# Engineering a nanobody against a DUF2218 domain-containing protein

The target was a DUF2218 domain-containing protein from Alphaproteobacteria.

Target sequence: MNDQTSSPAAARSTAEVPTASASKYLQQLCKHFQHKVPATFNAYAGRISFPAGDCDLSADDGVLKMTVTAKVASDLAQLQDIVDRHLVRFAFREELKVVWQKA

Starting nanobody, numbered sequentially rather than by an antibody scheme: QWQLVESGGGLVQAGGSLRLSCTASGFTVSRYVMGWYRQTAGNEREWVAFIYSDGGTDYADSVKGRFTISRDNAKNTVYLQMNSLKPEDTAVYYCATERLSGSLFDEYWGQGTPVTVSS

Structure prediction before any mutation:
């Protein structure tokens, strides 16, 4: 039943958030989580390695792109939620809307 | 059991100062990222400040230069010194931290301490 695509990316989702502060939020998210889990980043790209999976970030031309890849598909929602909650709190003044699209 | 208790909120005139306290039990504040947040009715919580385990700090742009987060490890307490207060700083202020628990992040919040800044 479940043999083949035991699959390298069990579930993946992407959000693209237009904001002039994309690099600022990328760095702020990565810096915050770096104290808790492995994270590497610069002004344009980052990766946060949660126990449940990874969040890859890029900041380019006024867009913050965030891609979560869950190790187990049932954990995808919690990865989205962790990232959403923190971004919304950091970017409170912009009232950003984060819309995740499944891959 | 991890608990956070805020205190020090109240009514203050614009331009005034308050110092909020957050006392933790069940864990050592210097081992975790400790944060202050604030919330007005009908809105999401707004991040205000962090203090990291190494003592580094970060602030929201709206409070930089006016607020200072600090801690006293002997008292297991984190502080938010709020100076040059504005009516826009009126909110319920929460202390919070996160614990990595297996695959999950558990969030721990205090009950909140109300701050009202009048003109």
């Amino acid at each position: 039943m479940n043999d083949q695509t035991s699959s390298p990316a069990a579930a993946r989702s992407t959000a693209e958030v237009p904001t002039a502060s994309a690099s600022k939020y990328l760095q702020q998210l990565c810096k915050h989580f770096q104290h808790k889990v492995p994270a590497t980043f610069n002004a344009y790209a980052g990766r946060i390695s949660f126990p449940a999976g990874d969040c890859d970030l890029s900041a380019d031309d006024g867009v913050l792109k965030m891609t979560v890849t869950a190790k187990v598909a049932s954990d995808l929602a919690q990865l989205q939620d962790i990232v959403d909650r923190h971004l919304v709190r950091f970017a409170f003044r912009e009232e950003l809307k984060v819309v995740w699209q499944k891959a | 059991q991890w608990q956070l208790v805020e205190s020090g909120g109240g009514l203050v005139q614009a331009g005034g100062s308050l110092r909020l306290s957050c006392t933790a039990s069940g864990f050592t504040v210097s081992r975790y990222v400790m944060g202050w947040y604030r919330q007005t009715a009908g809105n999401e919580r707004e991040w205000v400040a962090f203090i990291y385990s190494d003592g580094g700090t970060d602030y929201a742009d709206s409070v930089k230069g006016r607020f200072t987060i600090s801690r006293d490890n002997a008292k297991n307490t984190v502080y938010l010194q709020m100076n040059s207060l504005k009516p826009e700083d009126t909110a319920v202020y929460y202390c919070a931290t996160e614990r990595l628990s297996g695959s999950l992040f558990d969030e721990y919040w205090g009950q909140g301490t109300p701050v009202t800044v009048s003109s």

All structures and binding effects described here were computed, not measured.

## Round 1: S103->L

Relative to the starting design, S103->L made the nanobody a better predicted binder. In CDR3, serine had only grazed target P51, A52 and Q78, whereas leucine rested against P51 and A52. The larger hydrocarbon side chain probably covered this nonpolar loop better. The variant became the current lead.

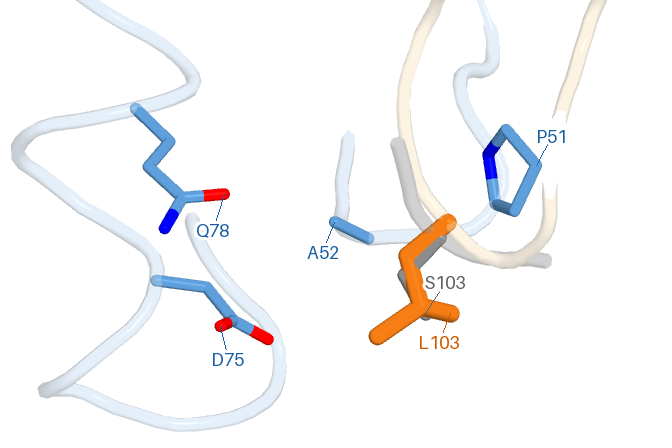
S103->L near target P51, A52 and Q78, with the old side chain gray, the new one orange and target residues blue. Throughout, dashed lines are the polar contacts of just the one model drawn; the text follows the consensus of the predictions, so the two can differ.

## Round 2: F50->R

The predicted affinity conferred by F50->R roughly equaled that of the current lead. At this CDR2 position, arginine lay against target H32 and F90 as phenylalanine had, although binder E98 lost its packing with target H86. Arginine's long stem and flat tip may have substituted for the ring. The change was not kept.

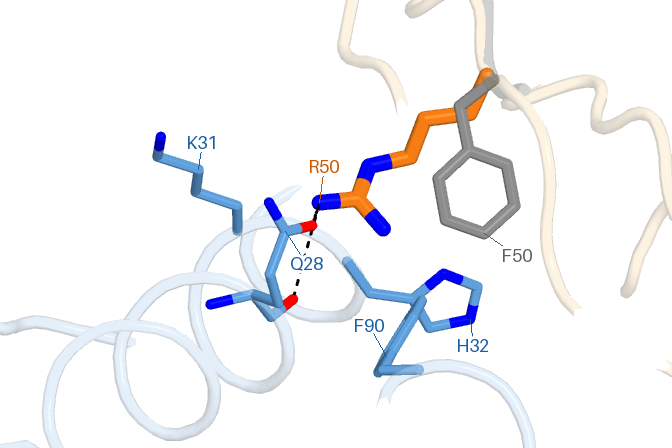
Binder F50->R beside target H32 and F90.

## Round 3: E98->Y

Upon E98->Y, the complex was predicted to form far less readily. The CDR3 glutamate had hydrogen-bonded to target H32 and H86 and formed a salt bridge with K36. The variant could not be placed reliably on the target, so its contacts were unknown, but a bulky, neutral ring was presumably unable to sustain that polar network. E98 stayed.

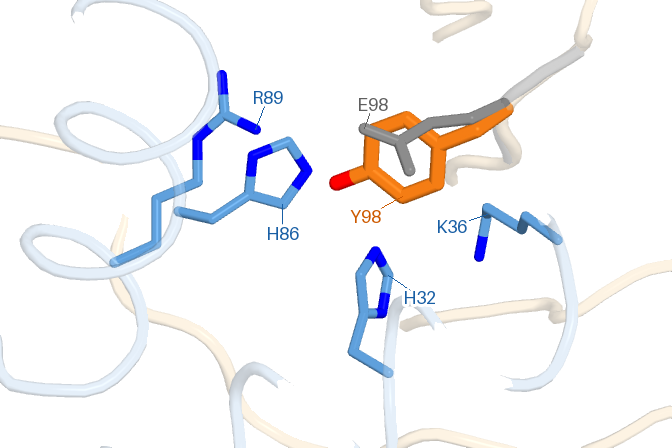
E98->Y laid onto the earlier design's pose, among target H32, K36 and H86.

## Round 4: Y52->Q

Compared with the current lead, Y52->Q gave a poorer predicted binder. Tyrosine in CDR2 had leaned on target K31 and H35, while glutamine reached only H35. A narrow, flexible amide probably covered less of the helix than the broad ring, and tyrosine was retained.

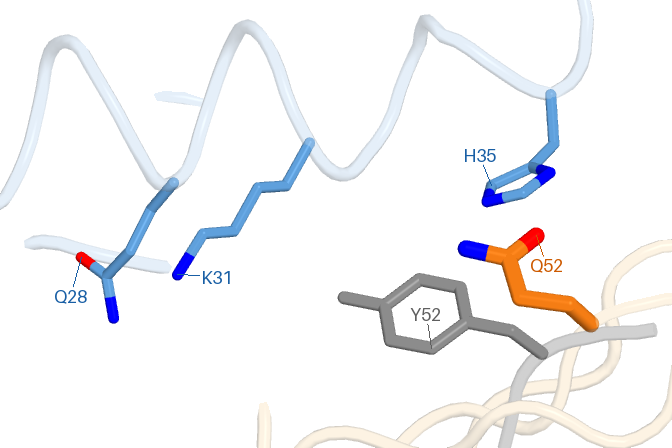
Y52->Q beside target K31 and H35.

## Round 5: F105->E

The modelled affinity with F105->E was about that of the current lead. The CDR3 phenylalanine had nestled among target F33, K36, F50 and I82; glutamate instead formed salt bridges with K36 and R85. Because basic residues bordered this hydrophobic patch, charge pairing may have offset the lost packing. The current lead kept F105.

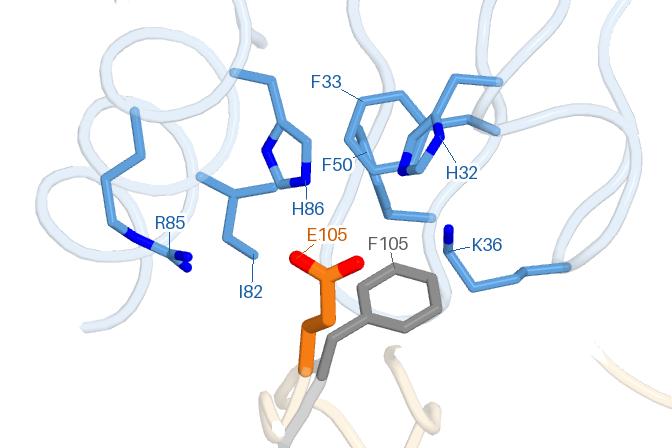
F105->E among target F33, K36, F50, I82 and R85.

## Round 6: M34->V + L103->G

With M34->V + L103->G, the complex was expected to form less readily. Neither residue at CDR1 position 34 made steady target contact, and glycine at 103 only skimmed target P51 and A52. Binder V33 gained contact with target K36, while binder W47 and E98 lost packing with target Q28 and H86, respectively. Removing the leucine was a plausible cause, though an effect of M34->V could not be excluded. Both changes were dropped.

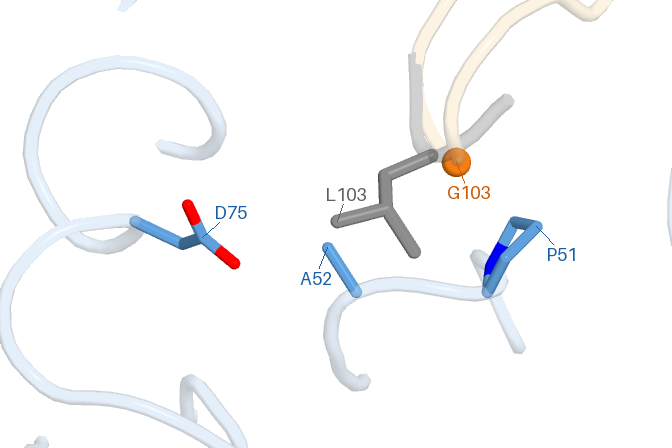
L103->G beside target P51 and A52.

## Round 7: L100->N + E107->W

Relative to the current lead, L100->N + E107->W made a far poorer predicted binder. In CDR3, L100 had touched target P51, and E107 had formed salt bridges with target R85 and R89. No trustworthy arrangement of the new complex emerged. Lost nonpolar contact, lost charge pairing or tryptophan's bulk could each have contributed, and the pair was discarded.

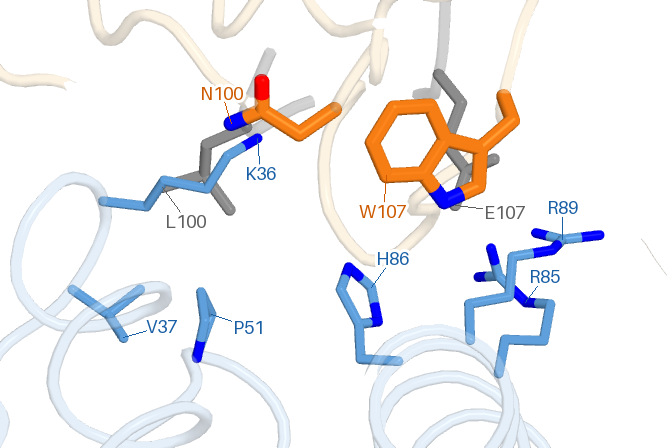
L100->N + E107->W with target P51, R85 and R89.

## Round 8: L100->F + F105->V

The computed affinity conferred by L100->F + F105->V trailed that of the current lead. The new ring at 100 extended beyond target P51 to K36, V37 and F50, but valine at 105 kept only target I82. Wider contact at one site apparently failed to compensate for retreat at the other, although this round did not separate the effects. Neither change was kept.

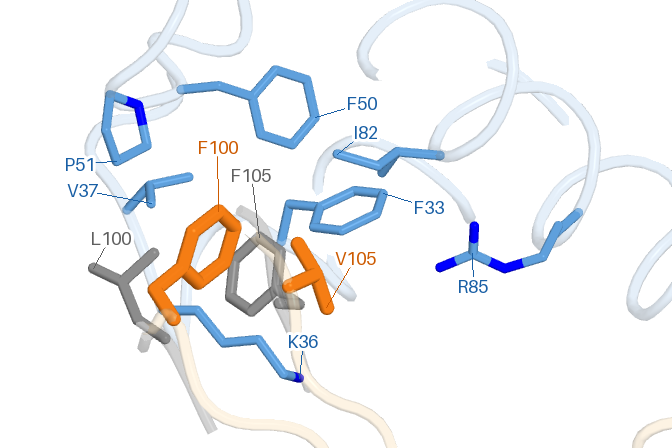
L100->F + F105->V among target K36, V37, F50, P51 and I82.

## Round 9: D58->T

Upon D58->T, the modelled complex formed about as readily as before. The CDR2 aspartate had made a salt bridge with target K31, whereas threonine had no lasting target contact. That bridge seemed to contribute little, as often happens when water competes for charged groups. D58 remained.

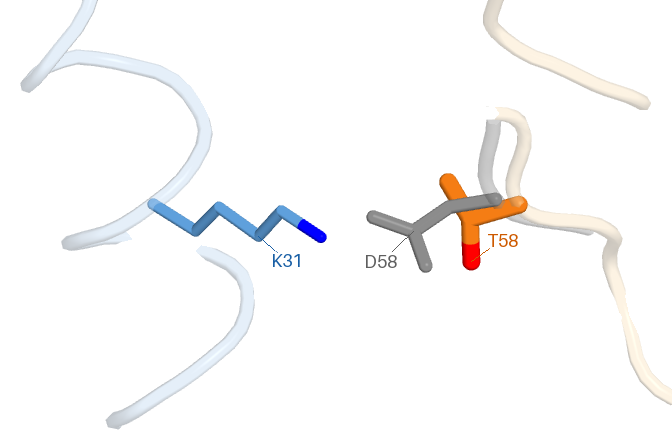
D58->T near target K31.

## Round 10: L100->I

Against the current lead, L100->I made the nanobody a better predicted binder. Isoleucine kept the contact with target P51 and added K36. Nearby, binder F105 exchanged target K36 and F50 for H86, and binder L104 left target Q78. Branching closer to the backbone may have reseated CDR3 more favorably. This variant, carrying S103->L + L100->I, became the current lead.

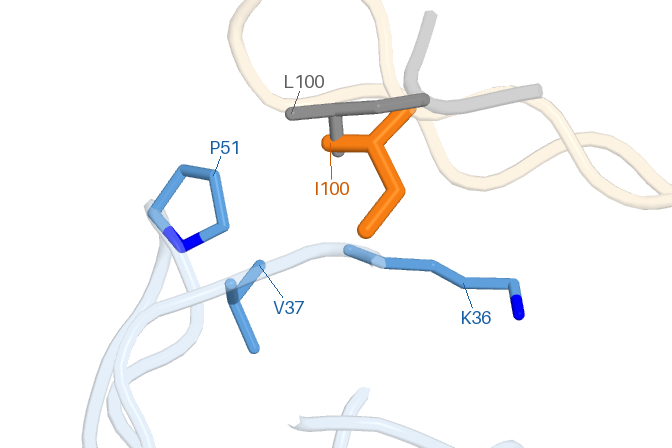
L100->I beside target K36, V37 and P51.

## Round 11: L104->R

The predicted affinity with L104->R fell below that of the current lead. This CDR3 leucine had no steady target contact, and arginine merely brushed target Q78, so the contacts did not explain the loss. Added positive charge near a basic surface was one possibility. L104 stayed.

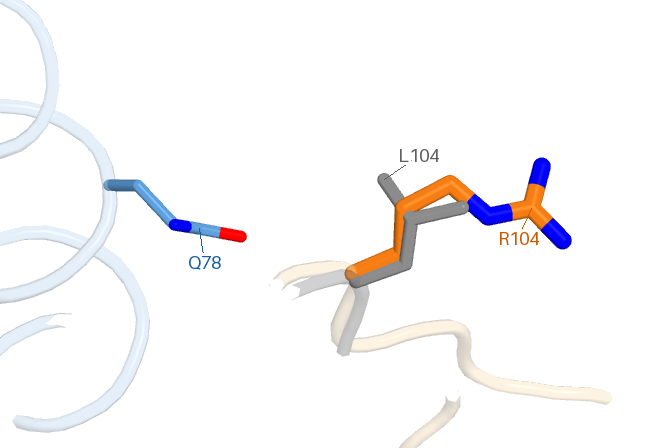
L104->R near target Q78.

## Round 12: V33->E + E107->Y

Upon V33->E + E107->Y, the complex was predicted to form far less readily. In CDR1, position 33 traded contact with target H35 for packing and a salt bridge with K36. Tyrosine at 107 lay against target R89 and hydrogen-bonded to it, but the salt bridges to R85 and R89 were gone.

Binder Y52 and L104 gained contact with target H32 and Q78, respectively, while framework N43 and E44 lost their hold on the target's V88 and F92 patch. Losing the charge at 107 was a likely cause, though it was not isolated. The pair was set aside.

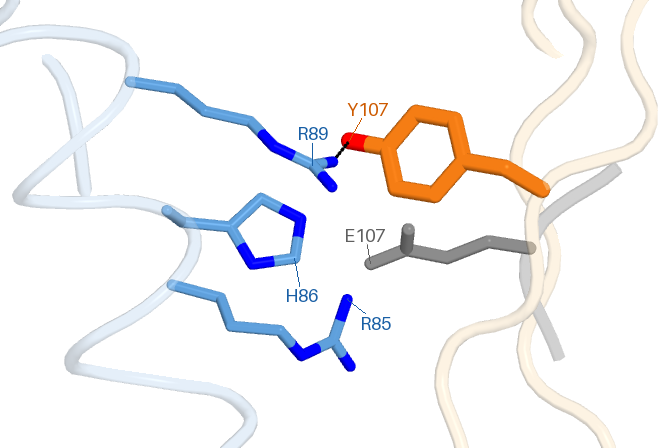
E107->Y beside target R85 and R89.

## Round 13: F50->I + F105->L

Relative to the current lead, F50->I + F105->L gave a roughly equivalent predicted binder. Isoleucine at 50 kept target F90 but lost H32, and leucine at 105 kept target I82 but lost F33 and H86. Binder W47 also left target Q28. New contacts of binder I100 with target V37 and binder L104 with target Q78 may have compensated. Neither change was carried forward.

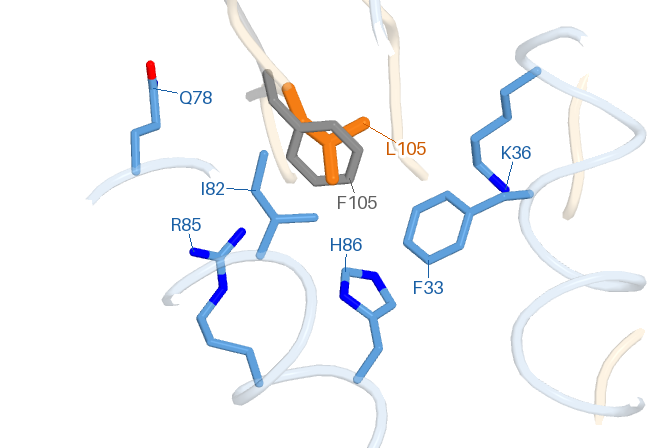
F105->L among target F33, I82 and H86.

## Round 14: F105->V

The modelled affinity conferred by F105->V trailed that of the current lead. Valine retained target I82 but lost F33 and H86, while binder I100 gained target V37. Leucine at 105 had shown the same contacts in round 13, so these alone did not explain the decline. Short, beta-branched valine may have suited the loop less well than phenylalanine, leucine or glutamate. F105 was retained.

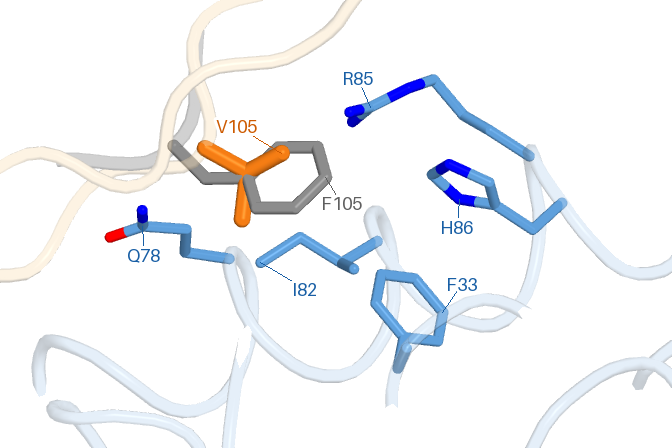
F105->V near target F33, I82 and H86.

## Round 15: I100->L + L103->G

With I100->L + L103->G, the complex was expected to form far less readily. Position 100 lost target K36, and binder L104 and F105 returned to their earlier contacts. Glycine only grazed target P51, where L103 had covered P51 and A52 and made a backbone hydrogen bond to Q78. The pair undid round 10 and removed the side chain gained in round 1, so both changes probably contributed. The current lead stood.

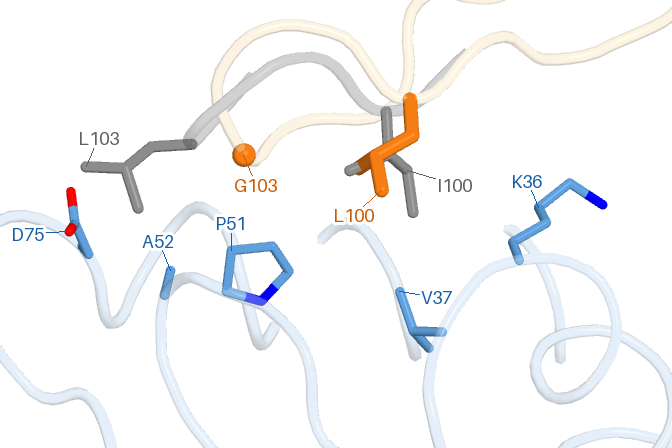
I100->L + L103->G beside target K36, P51 and A52.

## Round 16: V33->D + G56->Y

Compared with the current lead, V33->D + G56->Y made a better predicted binder. Aspartate at 33 gave up target H35 for a salt bridge with K36, while the new CDR2 tyrosine covered H35 from a position that had made no steady contact. Binder Y52 shifted from target K31 to H32, gaining a hydrogen bond, and binder F105 added a backbone hydrogen bond to target Q78. The changes may have complemented each other, but neither was tested alone. Both entered the current lead.

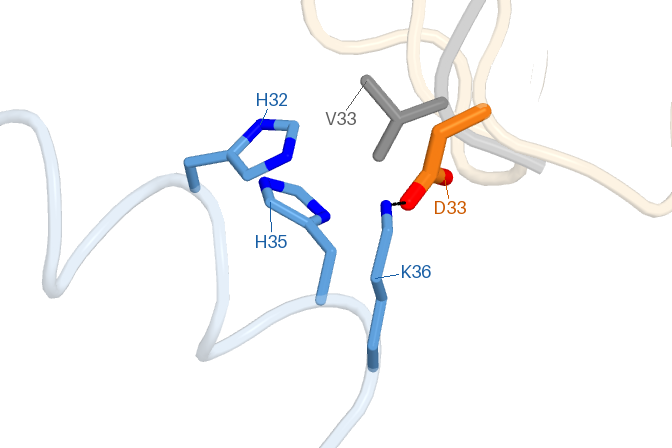
V33->D beside target H32, H35 and K36.

## Round 17: Y52->K

The predicted affinity conferred by Y52->K fell far short of the current lead's. Lysine kept target H35 but lost the packing and hydrogen bond with H32, and the backbone bond between binder F105 and target Q78 disappeared. As in round 4, the ring seemed important, and positive charge near target K31 and K36 may have added a penalty. Y52 stayed.

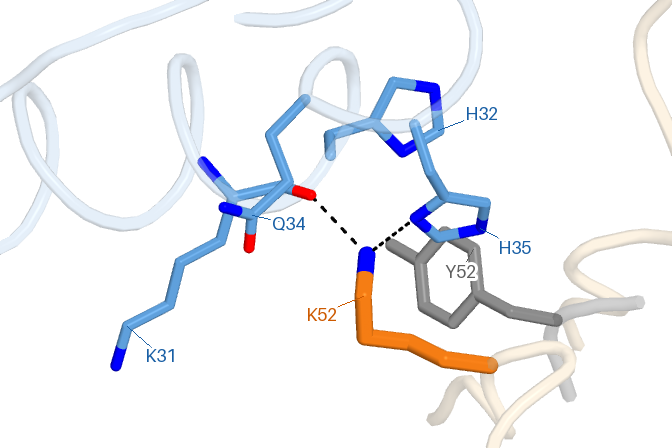
Y52->K beside target K31, H32 and H35.

## The resulting design

The best design came from round 16 and carried V33->D + G56->Y + L100->I + S103->L. It was predicted to bind far better than the starting nanobody, and its interface was modelled with confidence.

Final sequence: QWQLVESGGGLVQAGGSLRLSCTASGFTVSRYDMGWYRQTAGNEREWVAFIYSDGYTDYADSVKGRFTISRDNAKNTVYLQMNSLKPEDTAVYYCATERISGLLFDEYWGQGTPVTVSS

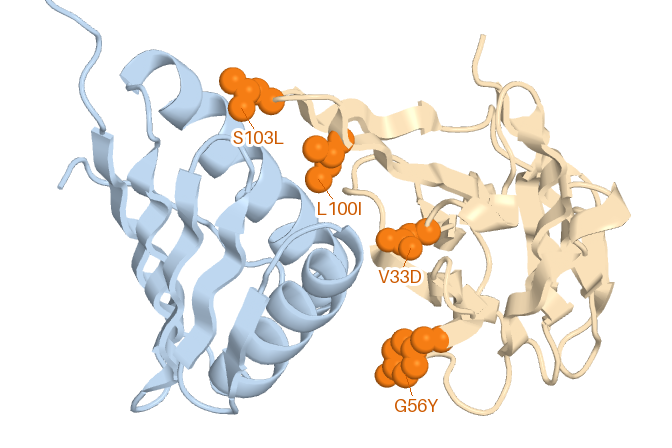
The final complex, with the target pale blue, the binder pale orange and side chains that differ from the start as orange spheres.

## What this target wants from a binder

The predictions favored acidic side chains facing the target's basic helices: E98 against target H32, K36 and H86, and E107 against target R85 and R89, although E107 was only replaced alongside other changes. They also favored tyrosine at 52 against target H32 and H35, and D33 together with Y56 against target K36 and H35.

Along the target's P51 and A52 loop, they favored the aliphatic residues I100 and L103. Binder positions 50, 58 and 105 were more permissive, with 105 accepting either an aromatic or an acidic side chain. Framework Y37, N43, E44, E46, W47 and W109 met the target's V88 to R93 stretch, but their importance went untested.

The predictions argued against tyrosine at 98, glutamine or lysine at 52, arginine at 104 and valine at 105, as well as combinations that put glycine at 103 or an aromatic ring at 107.